Designing a nanobody against a Bacillaceae PqqD family protein

Target, a PqqD family protein from Bacillaceae (possibly a single domain): MIYQKNMFVRFRIIDTKPYLILNDNAFILDDVGVNIWESIDSKKNIEEIINKISNVYSVESNKITKDIKNYLKDLEKNGLIEVCKEIS

Starting binder, a nanobody (VHH): DVQLVESGGGLVQAGGSLRLSCAASGFPISTALMYWGRQAPGKGREWVSGINRLGVPIAYASSVKGRFTISRDNAKNTLYLQMNNLKPEDTALYYCAREPSLQPGPLDYWGQGTQVTVSS

Predicted starting complex, target first:
């Protein structure tokens, strides 16, 4: 499964804090959230995203898999990312 | 619902050590950025140290770097602050807090704090 960013989402720094802006809604990101957002490029699958985050934070990928998957689902639930079509 | 309860404070001599605990309820601490802050008498609140949702320490105030270590135990849903080589200027009310993610605006939850007093 490969995600892409919603093309209408804007990344902004507001009062030193990172936000994703979609329509009139602003969603604050924590440090891990920023790194996850930056890894979504319509090319990496979920496992490659997990591996990138594992390397950035020097943490075992199997210990963070559930957290990263849940964060991606929360991004999708809020309309901030969407599933890419499969390449055939 | 969400509750944070600090403990482990007390009176200690300079050069001594203390370990603070922050027991969380109402949410898993493994899903949130958690941090310690402190407030010394007559001063504003100071951010001390944070640990991200992956369990990685993300920063220490320059005044405590090398002396304090943040950690957590997900099974006990508890945040810790190990304080070594304590100094009189570390005297403060220490509190733990949660920082939001993917929610509009900041919605911090704060404990009541635990007093740390360091005598010279």
């Amino acid at each position: 499964m490969i995600y892409q960013k919603n093309m209408f989402v804007r990344f902004r720094i507001i009062d030193t804090k990172p936000y994703l802006i979609l329509n009139d809604n602003a969603f604050i990101l924590d440090d891990v959230g920023v790194n996850i957002w930056e890894s979504i490029d319509s090319k990496k699958n979920i496992e490659e995203i997990i591996n990138k985050i594992s390397n950035v934070y020097s943490v075992e990928s199997n210990k963070i898999t559930k957290d990263i998957k849940n964060y991606l689902k929360d991004l999708e639930k809020n309309g901030l990312i969407e599933v890419c079509k499969e390449i055939s | 619902d969400v509750q944070l309860v600090e403990s482990g404070g007390g009176l200690v001599q300079a050069g001594g050590s203390l370990r603070l605990s922050c027991a969380a309820s109402g949410f898993p601490i493994s899903t949130a950025l958690m941090y310690w802050g402190r407030q010394a008498p007559g001063k504003g609140r100071e951010w001390v140290s944070g640990i991200n949702r992956l369990g990685v320490p993300i920063a220490y105030a320059s005044s405590v770097k090398g002396r304090f270590t943040i950690s957590r135990d997900n099974a006990k849903n508890t945040l810790y602050l190990q304080m070594n080589n304590l100094k009189p200027e570390d005297t403060a009310l220490y509190y733990c807090a949660r920082e939001p993610s993917l929610q509009p605006g900041p919605l911090d939850y704060w404990g009541q704090g635990t007093q740390v007093t360091v005598s010279s």

The site combines acidic target residues (Asp30, Asp31, Asp67) with nonpolar and aromatic surfaces on helices and a strand. In the binder's CDR2 loop, Asn52 hydrogen-bonds to target Asp31, Arg53 forms salt bridges with target Asp30 and Asp67, and Leu54 rests against target Val32, Tyr57, Ile64 and Asp67. In CDR3, Glu99 pairs with target Lys17, Ser101 hydrogen-bonds to target Asp30 and Tyr71, and Leu102 lies against target Tyr71, Asp74 and Leu75. CDR1 reaches target Asp30 through Leu33.

All structures and binding effects here are computed, and none is measured. Numbering runs sequentially along each chain rather than by an antibody scheme. Every mutation is in the binder, and each mutant is built on the template, the best design so far, which changes only when a mutant outperforms it.

1. What happens on changing Leu33 to Thr in CDR1? Prediction: computed binding goes down. Leucine lies against target Asp30, whereas the shorter threonine only grazes Asp30 and Asp31. Binder Ser101 also loses a hydrogen bond to target Asp30, so part of the cost may arise in the neighboring loop.

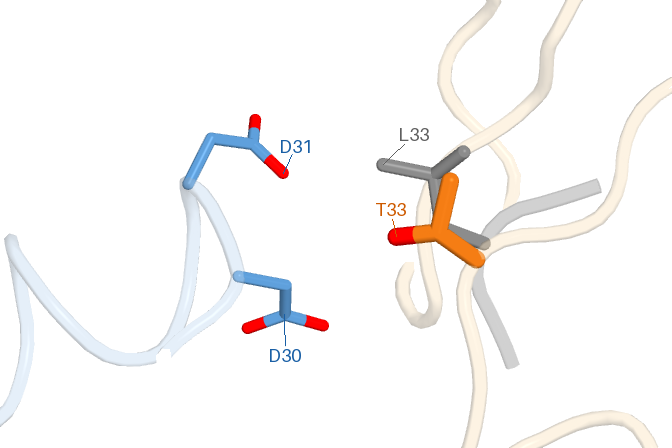
Leu33 to Thr, with the old side chain in gray, the new one in orange, and target Asp30 and Asp31 in blue. These views use one predicted model apiece and draw its polar contacts as dashes; some don't hold up in repeat predictions, and the text doesn't count them.

2. How does Arg53 to Tyr fare in CDR2? Prediction: the mutant is a far poorer predicted binder. Arginine bridges target Asp30 and Asp67 while leaning on Val32 and Tyr71. The mutant cannot be placed reliably, probably because a neutral ring cannot replace a positive charge between carboxylates.

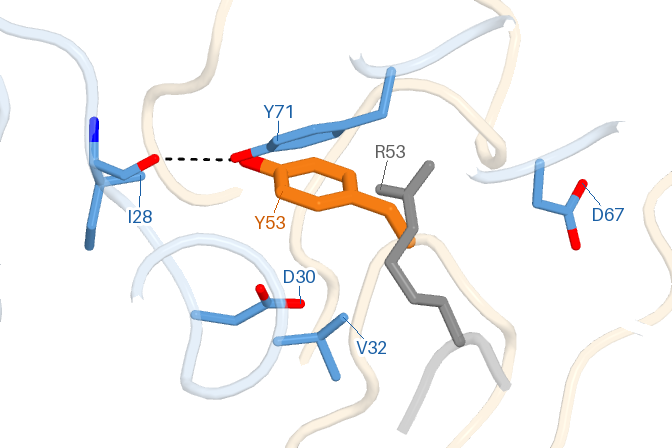
Arg53 to Tyr, with target Asp30, Val32, Asp67 and Tyr71.

3. What does Ser101 to Ile do in CDR3? Prediction: it is computed to be strongly unfavorable. Serine hydrogen-bonds to target Tyr71 and to both the side chain and backbone of target Asp30. Isoleucine adds branched bulk and lacks a hydroxyl, which may explain why no dependable binding mode emerges.

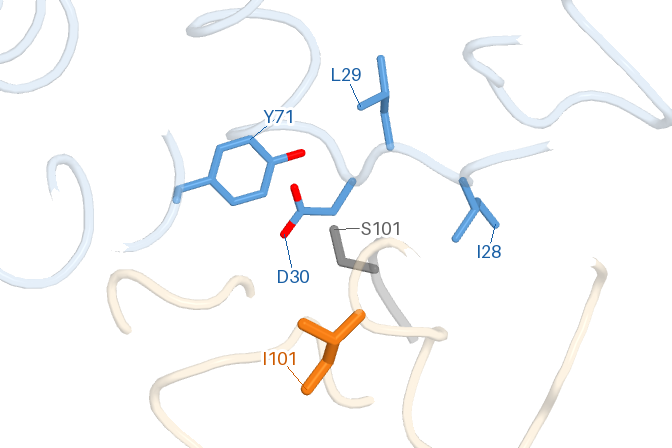
Ser101 to Ile, beside target Ile28, Leu29, Asp30 and Tyr71.

4. What follows from Arg53 to Asn? Prediction: computed binding goes down sharply. Asparagine is polar but short and uncharged, so it cannot reproduce the salt bridges to target Asp30 and Asp67. Its own contacts are uncertain, but polarity alone appears insufficient here.

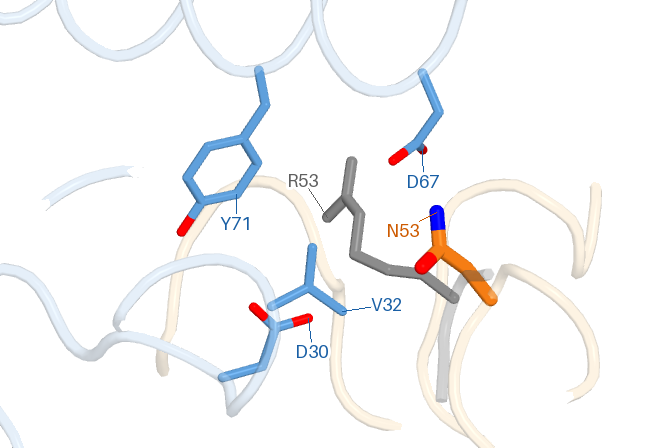
Arg53 to Asn, overlaid on the template's pose, with target Asp30, Val32, Asp67 and Tyr71.

5. How do Ser101 to Lys, Leu102 to Lys and Gln103 to Ser act together in CDR3? Prediction: the mutant underperforms badly in silico. In the template, Ser101 supplies hydrogen bonds, Leu102 covers target Tyr71 and Leu75, and Gln103 merely brushes target Ala26. The mutant has no clear placement. Burying charge at leucine's largely nonpolar site is a plausible cost, though no mutation is isolated.

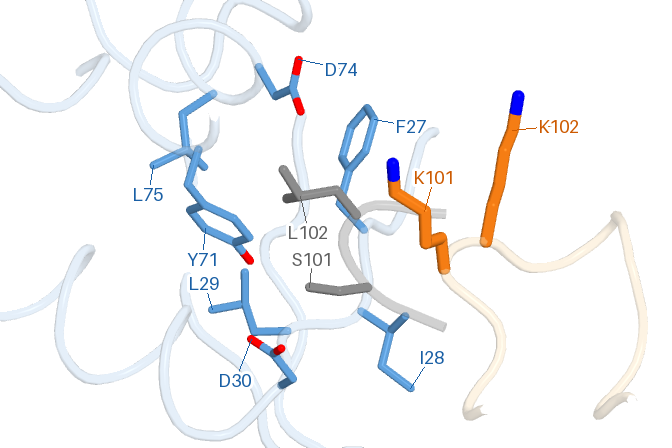
Leu102 to Lys and Ser101 to Lys, overlaid on the template's pose, with target Ile28, Asp30, Tyr71 and Leu75.

6. What about Leu102 to Phe, Gln103 to Phe and Gly105 to Val? Prediction: this is a poorer predicted binder. Of the original residues, only Leu102 engages the target substantially, including a backbone hydrogen bond to target Ile28. The new arrangement is uncertain. The rings may crowd the site, or losing glycine may restrict CDR3.

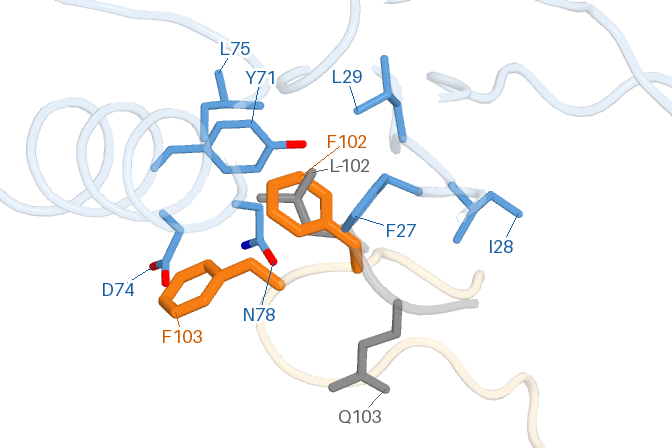
Leu102 to Phe and Gln103 to Phe, with target Phe27, Tyr71, Leu75 and Asn78.

7. Which way does Ser101 to Met move the design? Prediction: computed binding goes down steeply. Methionine is flexible, but like isoleucine it is large and lacks serine's hydroxyl for bonding to target Asp30 and Tyr71. Neither yields a trustworthy complex, suggesting that nonpolar bulk suits this spot poorly.

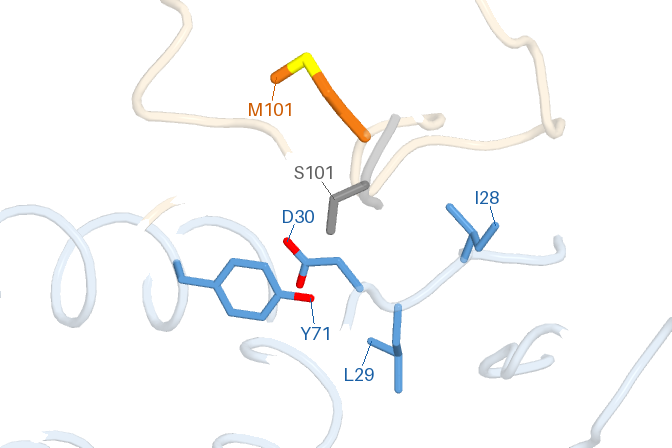
Ser101 to Met, near target Ile28, Leu29, Asp30 and Tyr71.

8. What does Pro104 to Phe do in CDR3? Prediction: the mutant outperforms the template in silico. Proline skims target Ala26, and phenylalanine makes no lasting contact itself. Elsewhere, binder Leu102 gains packing against target Phe27, while binder Ser101 loses its hydrogen bonds and packing with target Asp30. The benefit is probably indirect, with the loop resettling once proline's backbone constraint is gone. Phe104 is carried forward in the new template.

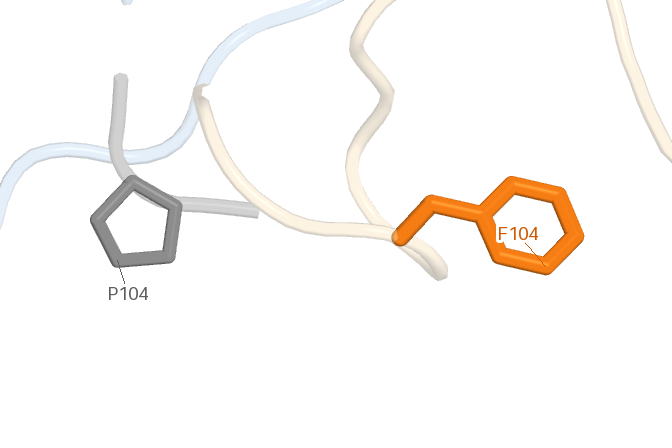
Pro104 to Phe, with the old binder overlaid on the new pose and no target residue near enough to draw.

9. How do Leu33 to Thr, Glu99 to Met and Gln103 to Gly combine? Prediction: the set is computed to be highly unfavorable. Thr33 gains a hydrogen bond to target Asp30. Glu99 has no steady partner in this template, and neither does Met99. Gly103, replacing a disengaged glutamine, takes over Leu102's backbone bond to target Ile28. Binder Pro100 also leaves that isoleucine, and binder Ser101 gains backbone-mediated bonds to target Asp30 and Tyr71. CDR3 seems to slip along the site, at a cost the new bonds do not repay.

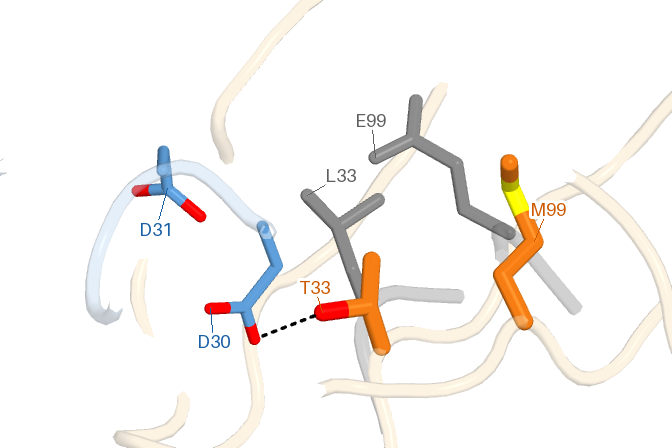
Glu99 to Met and Leu33 to Thr, with target Asp30 and Asp31.

10. What results from Leu54 to Phe, Val56 to Ile and Ser101 to Ile? Prediction: the result is a much poorer predicted binder. Leu54 nestles among target Val32, Tyr57, Ile64 and Asp67, Val56 leans on target Tyr57, and Ser101 now only grazes target Ile28. The mutant's position is unresolved. Larger CDR2 side chains may overfill their patch, but Ile101, already unfavorable in the starting design, could also be responsible.

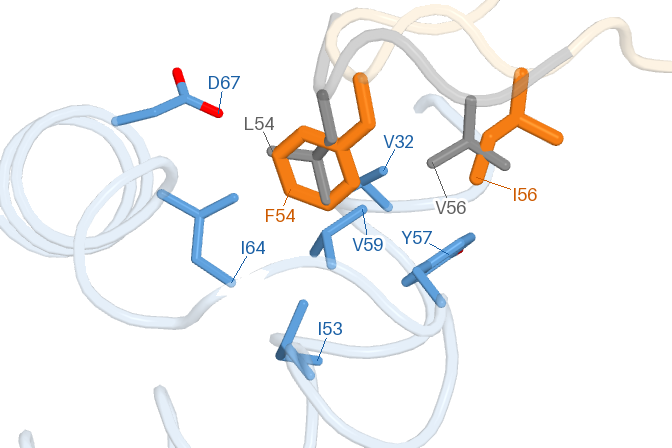
Leu54 to Phe and Val56 to Ile, with target Val32, Tyr57, Ile64 and Asp67.

11. Where do Arg53 to Tyr, Pro100 to Asn and Leu102 to His lead? Prediction: computed binding goes far down. The mutations remove arginine's charge and put polar groups where Pro100 meets target Ile28 and Leu102 meets target Phe27, Tyr71 and Leu75. No convincing complex forms in the model. Tyr53 alone is costly in mutant 2, so the others' share is unknown.

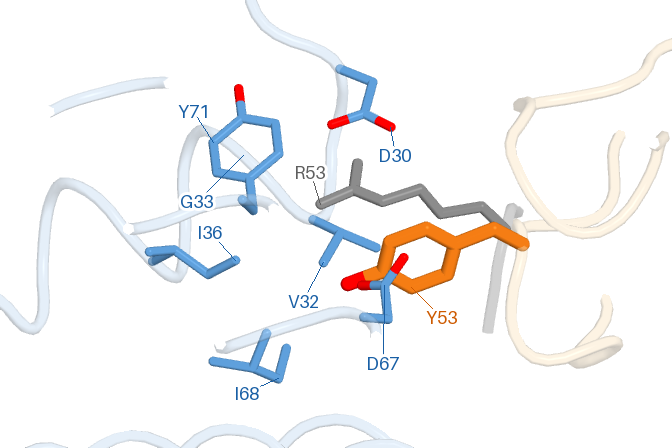
Arg53 to Tyr, overlaid on the template's pose, with target Asp30, Val32, Asp67 and Tyr71.

12. What is the effect of Pro106 to Leu in CDR3? Prediction: the mutant underperforms in silico. Leucine packs against target Ile28, which proline hardly reaches, but binder Leu54 loses contact with target Asp67. A local gain may be outweighed by a looser fit at CDR2.

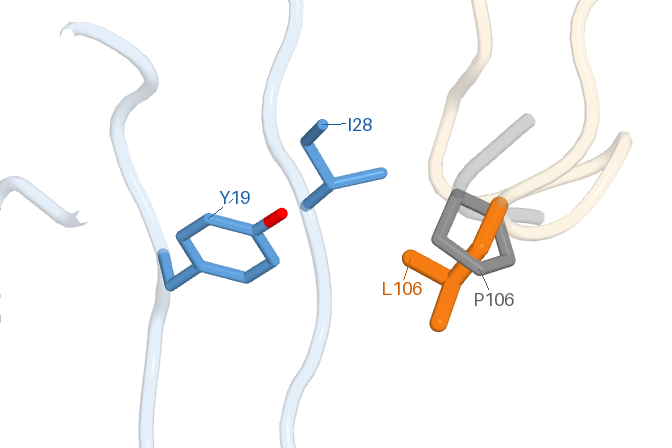
Pro106 to Leu, beside target Tyr19 and Ile28.

13. How does the template respond to Leu54 to Tyr, Pro100 to Met and Ser101 to Gly? Prediction: the combination is computed to be very unfavorable. The new contacts cannot be assigned reliably. Tyrosine may be too large for leucine's place between target Val32, Tyr57 and Ile64, while replacing proline and adding glycine could slacken CDR3 beside target Ile28.

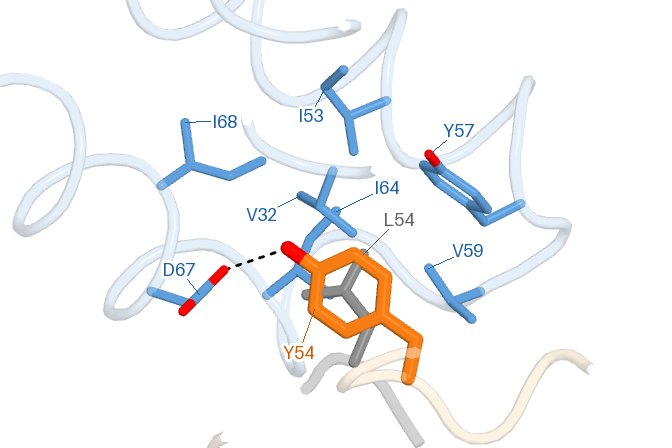
Leu54 to Tyr, among target Val32, Tyr57, Ile64 and Asp67.

14. What does Leu33 to Tyr bring? Prediction: computed binding goes down. In this template leucine only brushes target Asp31, and tyrosine packs against it. The contacts do not explain the decline.

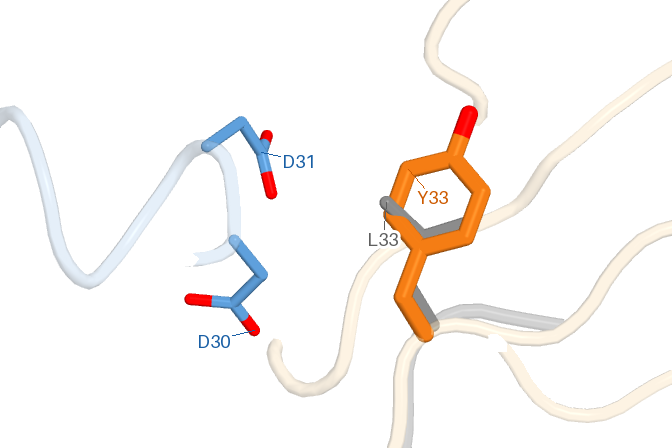
Leu33 to Tyr, next to target Asp30 and Asp31.

15. What comes of Leu33 to Arg, Pro100 to Ile and Gly105 to Tyr? Prediction: the mutant underperforms by a wide margin in silico. In the template, Leu33 lies near target Asp31, Pro100 rests on target Ile28, and Gly105 skims that same residue. Arginine might seem suited to acidic neighbors, yet the mutant finds no well-defined position. Replacing both proline and glycine may distort CDR3, although the effects cannot be separated.

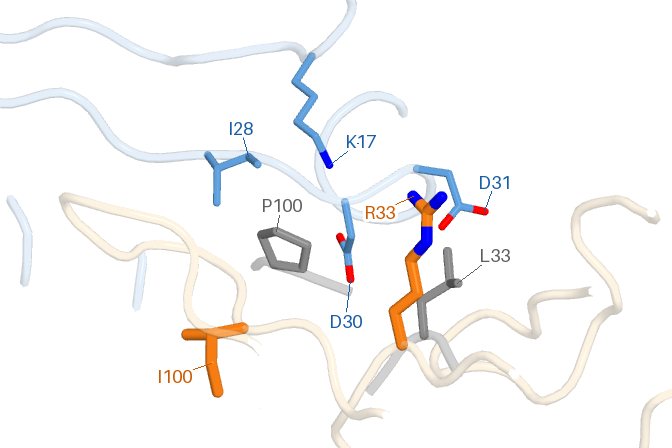
Pro100 to Ile and Leu33 to Arg, with target Lys17, Ile28, Asp30 and Asp31.

16. How do Leu33 to Thr, Glu99 to Met and Pro106 to Leu combine? Prediction: the mutant is a better predicted binder. Thr33 exchanges a glancing contact with target Asp31 for a hydrogen bond to target Asp30, and Leu106 packs against target Ile28, which proline only skims. Position 99 remains without a steady partner. Thr33 and Leu106 are each unfavorable alone (mutants 1 and 12), so the gain seems to depend on context, and no single mutation earns the credit. Unlike in mutant 9, which shares Thr33 and Met99, binder Leu102 keeps its backbone bond. All three mutations join Phe104 in the template.

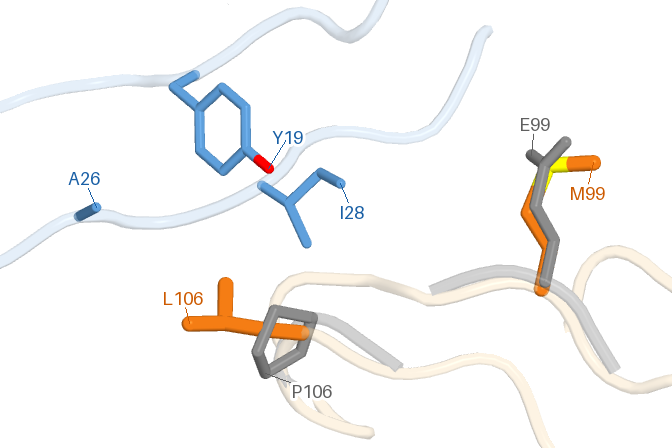
Pro106 to Leu and Glu99 to Met, with target Tyr19, Ala26 and Ile28.

17. What happens with Arg53 to Ser, Leu102 to Ile and Leu106 to Ile? Prediction: computed binding goes down heavily. The modelled complex is unreliable. Serine cannot span target Asp30 and Asp67 as arginine does, a likely cause. Branching nearer the backbone may also disturb the packing that Leu102 makes around target Tyr71 and Leu106 makes on target Ile28.

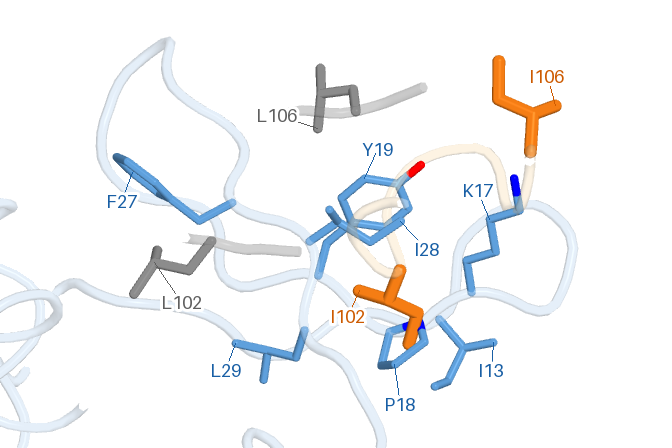
Leu102 to Ile and Leu106 to Ile, overlaid on the template's pose, with target Tyr19, Phe27 and Ile28.

18. How do Asn52 to Ile, Leu106 to Ser and Asp108 to Leu fare? Prediction: they are computed to be strongly unfavorable together. In the template, Asn52 hydrogen-bonds to target Asp31, Leu106 covers target Ile28, and Asp108 scarcely reaches target Lys17. The mutant's placement is doubtful. Each mutation swaps polar and nonpolar character, which plausibly leaves the first two mismatched with their partners.

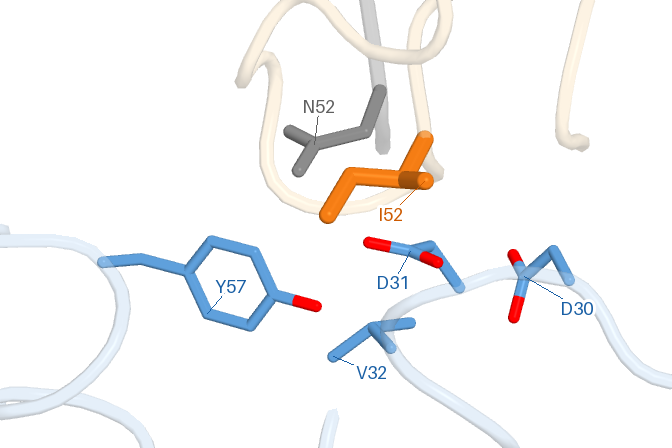
Asn52 to Ile, with target Asp30, Asp31, Val32 and Tyr57.

19. What does Arg53 to Lys do? Prediction: it gives a far poorer predicted binder. Lysine keeps the positive charge, yet no credible binding mode appears. Bridging target Asp30 and Asp67 probably requires arginine's broad, flat guanidinium group, which donates hydrogen bonds across a wider span.

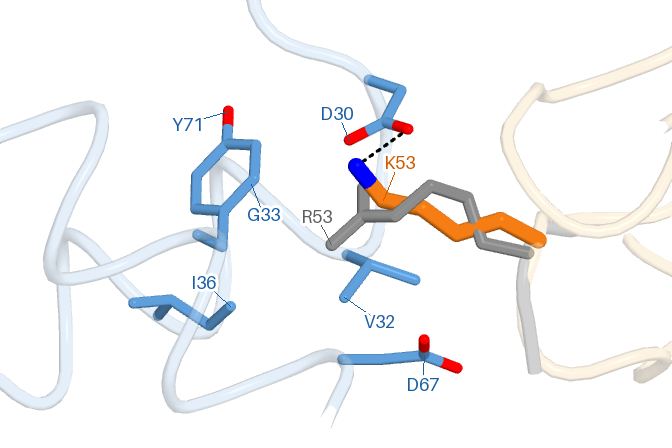
Arg53 to Lys, with target Asp30, Val32, Asp67 and Tyr71.

The best design overall is mutant 16, carrying Leu33 to Thr, Glu99 to Met, Pro104 to Phe and Pro106 to Leu. It is a far better predicted binder than the starting nanobody, and its interface is modelled with confidence.

Final sequence: DVQLVESGGGLVQAGGSLRLSCAASGFPISTATMYWGRQAPGKGREWVSGINRLGVPIAYASSVKGRFTISRDNAKNTLYLQMNNLKPEDTALYYCARMPSLQFGLLDYWGQGTQVTVSS

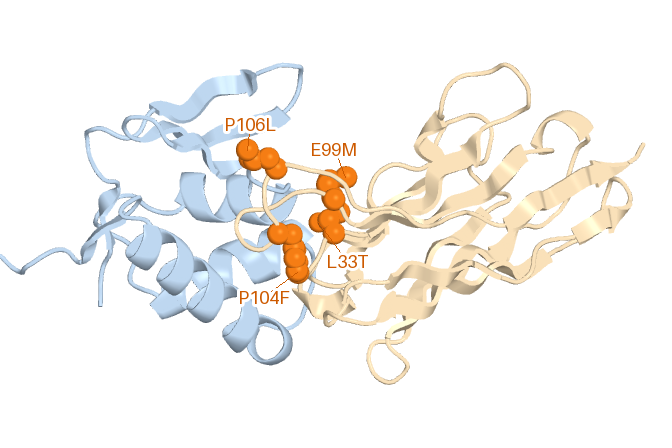
The final complex, with the target in pale blue, the binder in pale orange, and side chains that differ from the start as orange spheres.

Against this target, the predictions favor precise polar partners for the aspartates. The clearest is binder Arg53, between target Asp30 and Asp67, where tyrosine, asparagine and even lysine are each strongly disfavored. Binder Asn52 and Thr33 add compact hydrogen-bonding groups for target Asp31 and Asp30, respectively, though threonine is favored only in combination.

Around these, the predictions favor moderately sized nonpolar side chains. Binder Leu54 and Val56 cover the patch around target Tyr57, and binder Pro100 and Leu106 meet target Ile28. Binder Leu102 lies against target Phe27, Tyr71, Asp74 and Leu75 while keeping its backbone bond to target Ile28. Support for these choices comes mostly from combined mutations, so it is less certain. Binder Phe104 appears to help through loop shape, and the role of binder Met99 is unresolved.

The predictions argue against replacing Arg53, putting nonpolar bulk at binder position 101 or tyrosine at 33 and, more tentatively, placing rings at 54, placing rings or charge at 102, or shifting CDR3's backbone pairing with the target. They favor an added contact only when the rest of the interface suits it.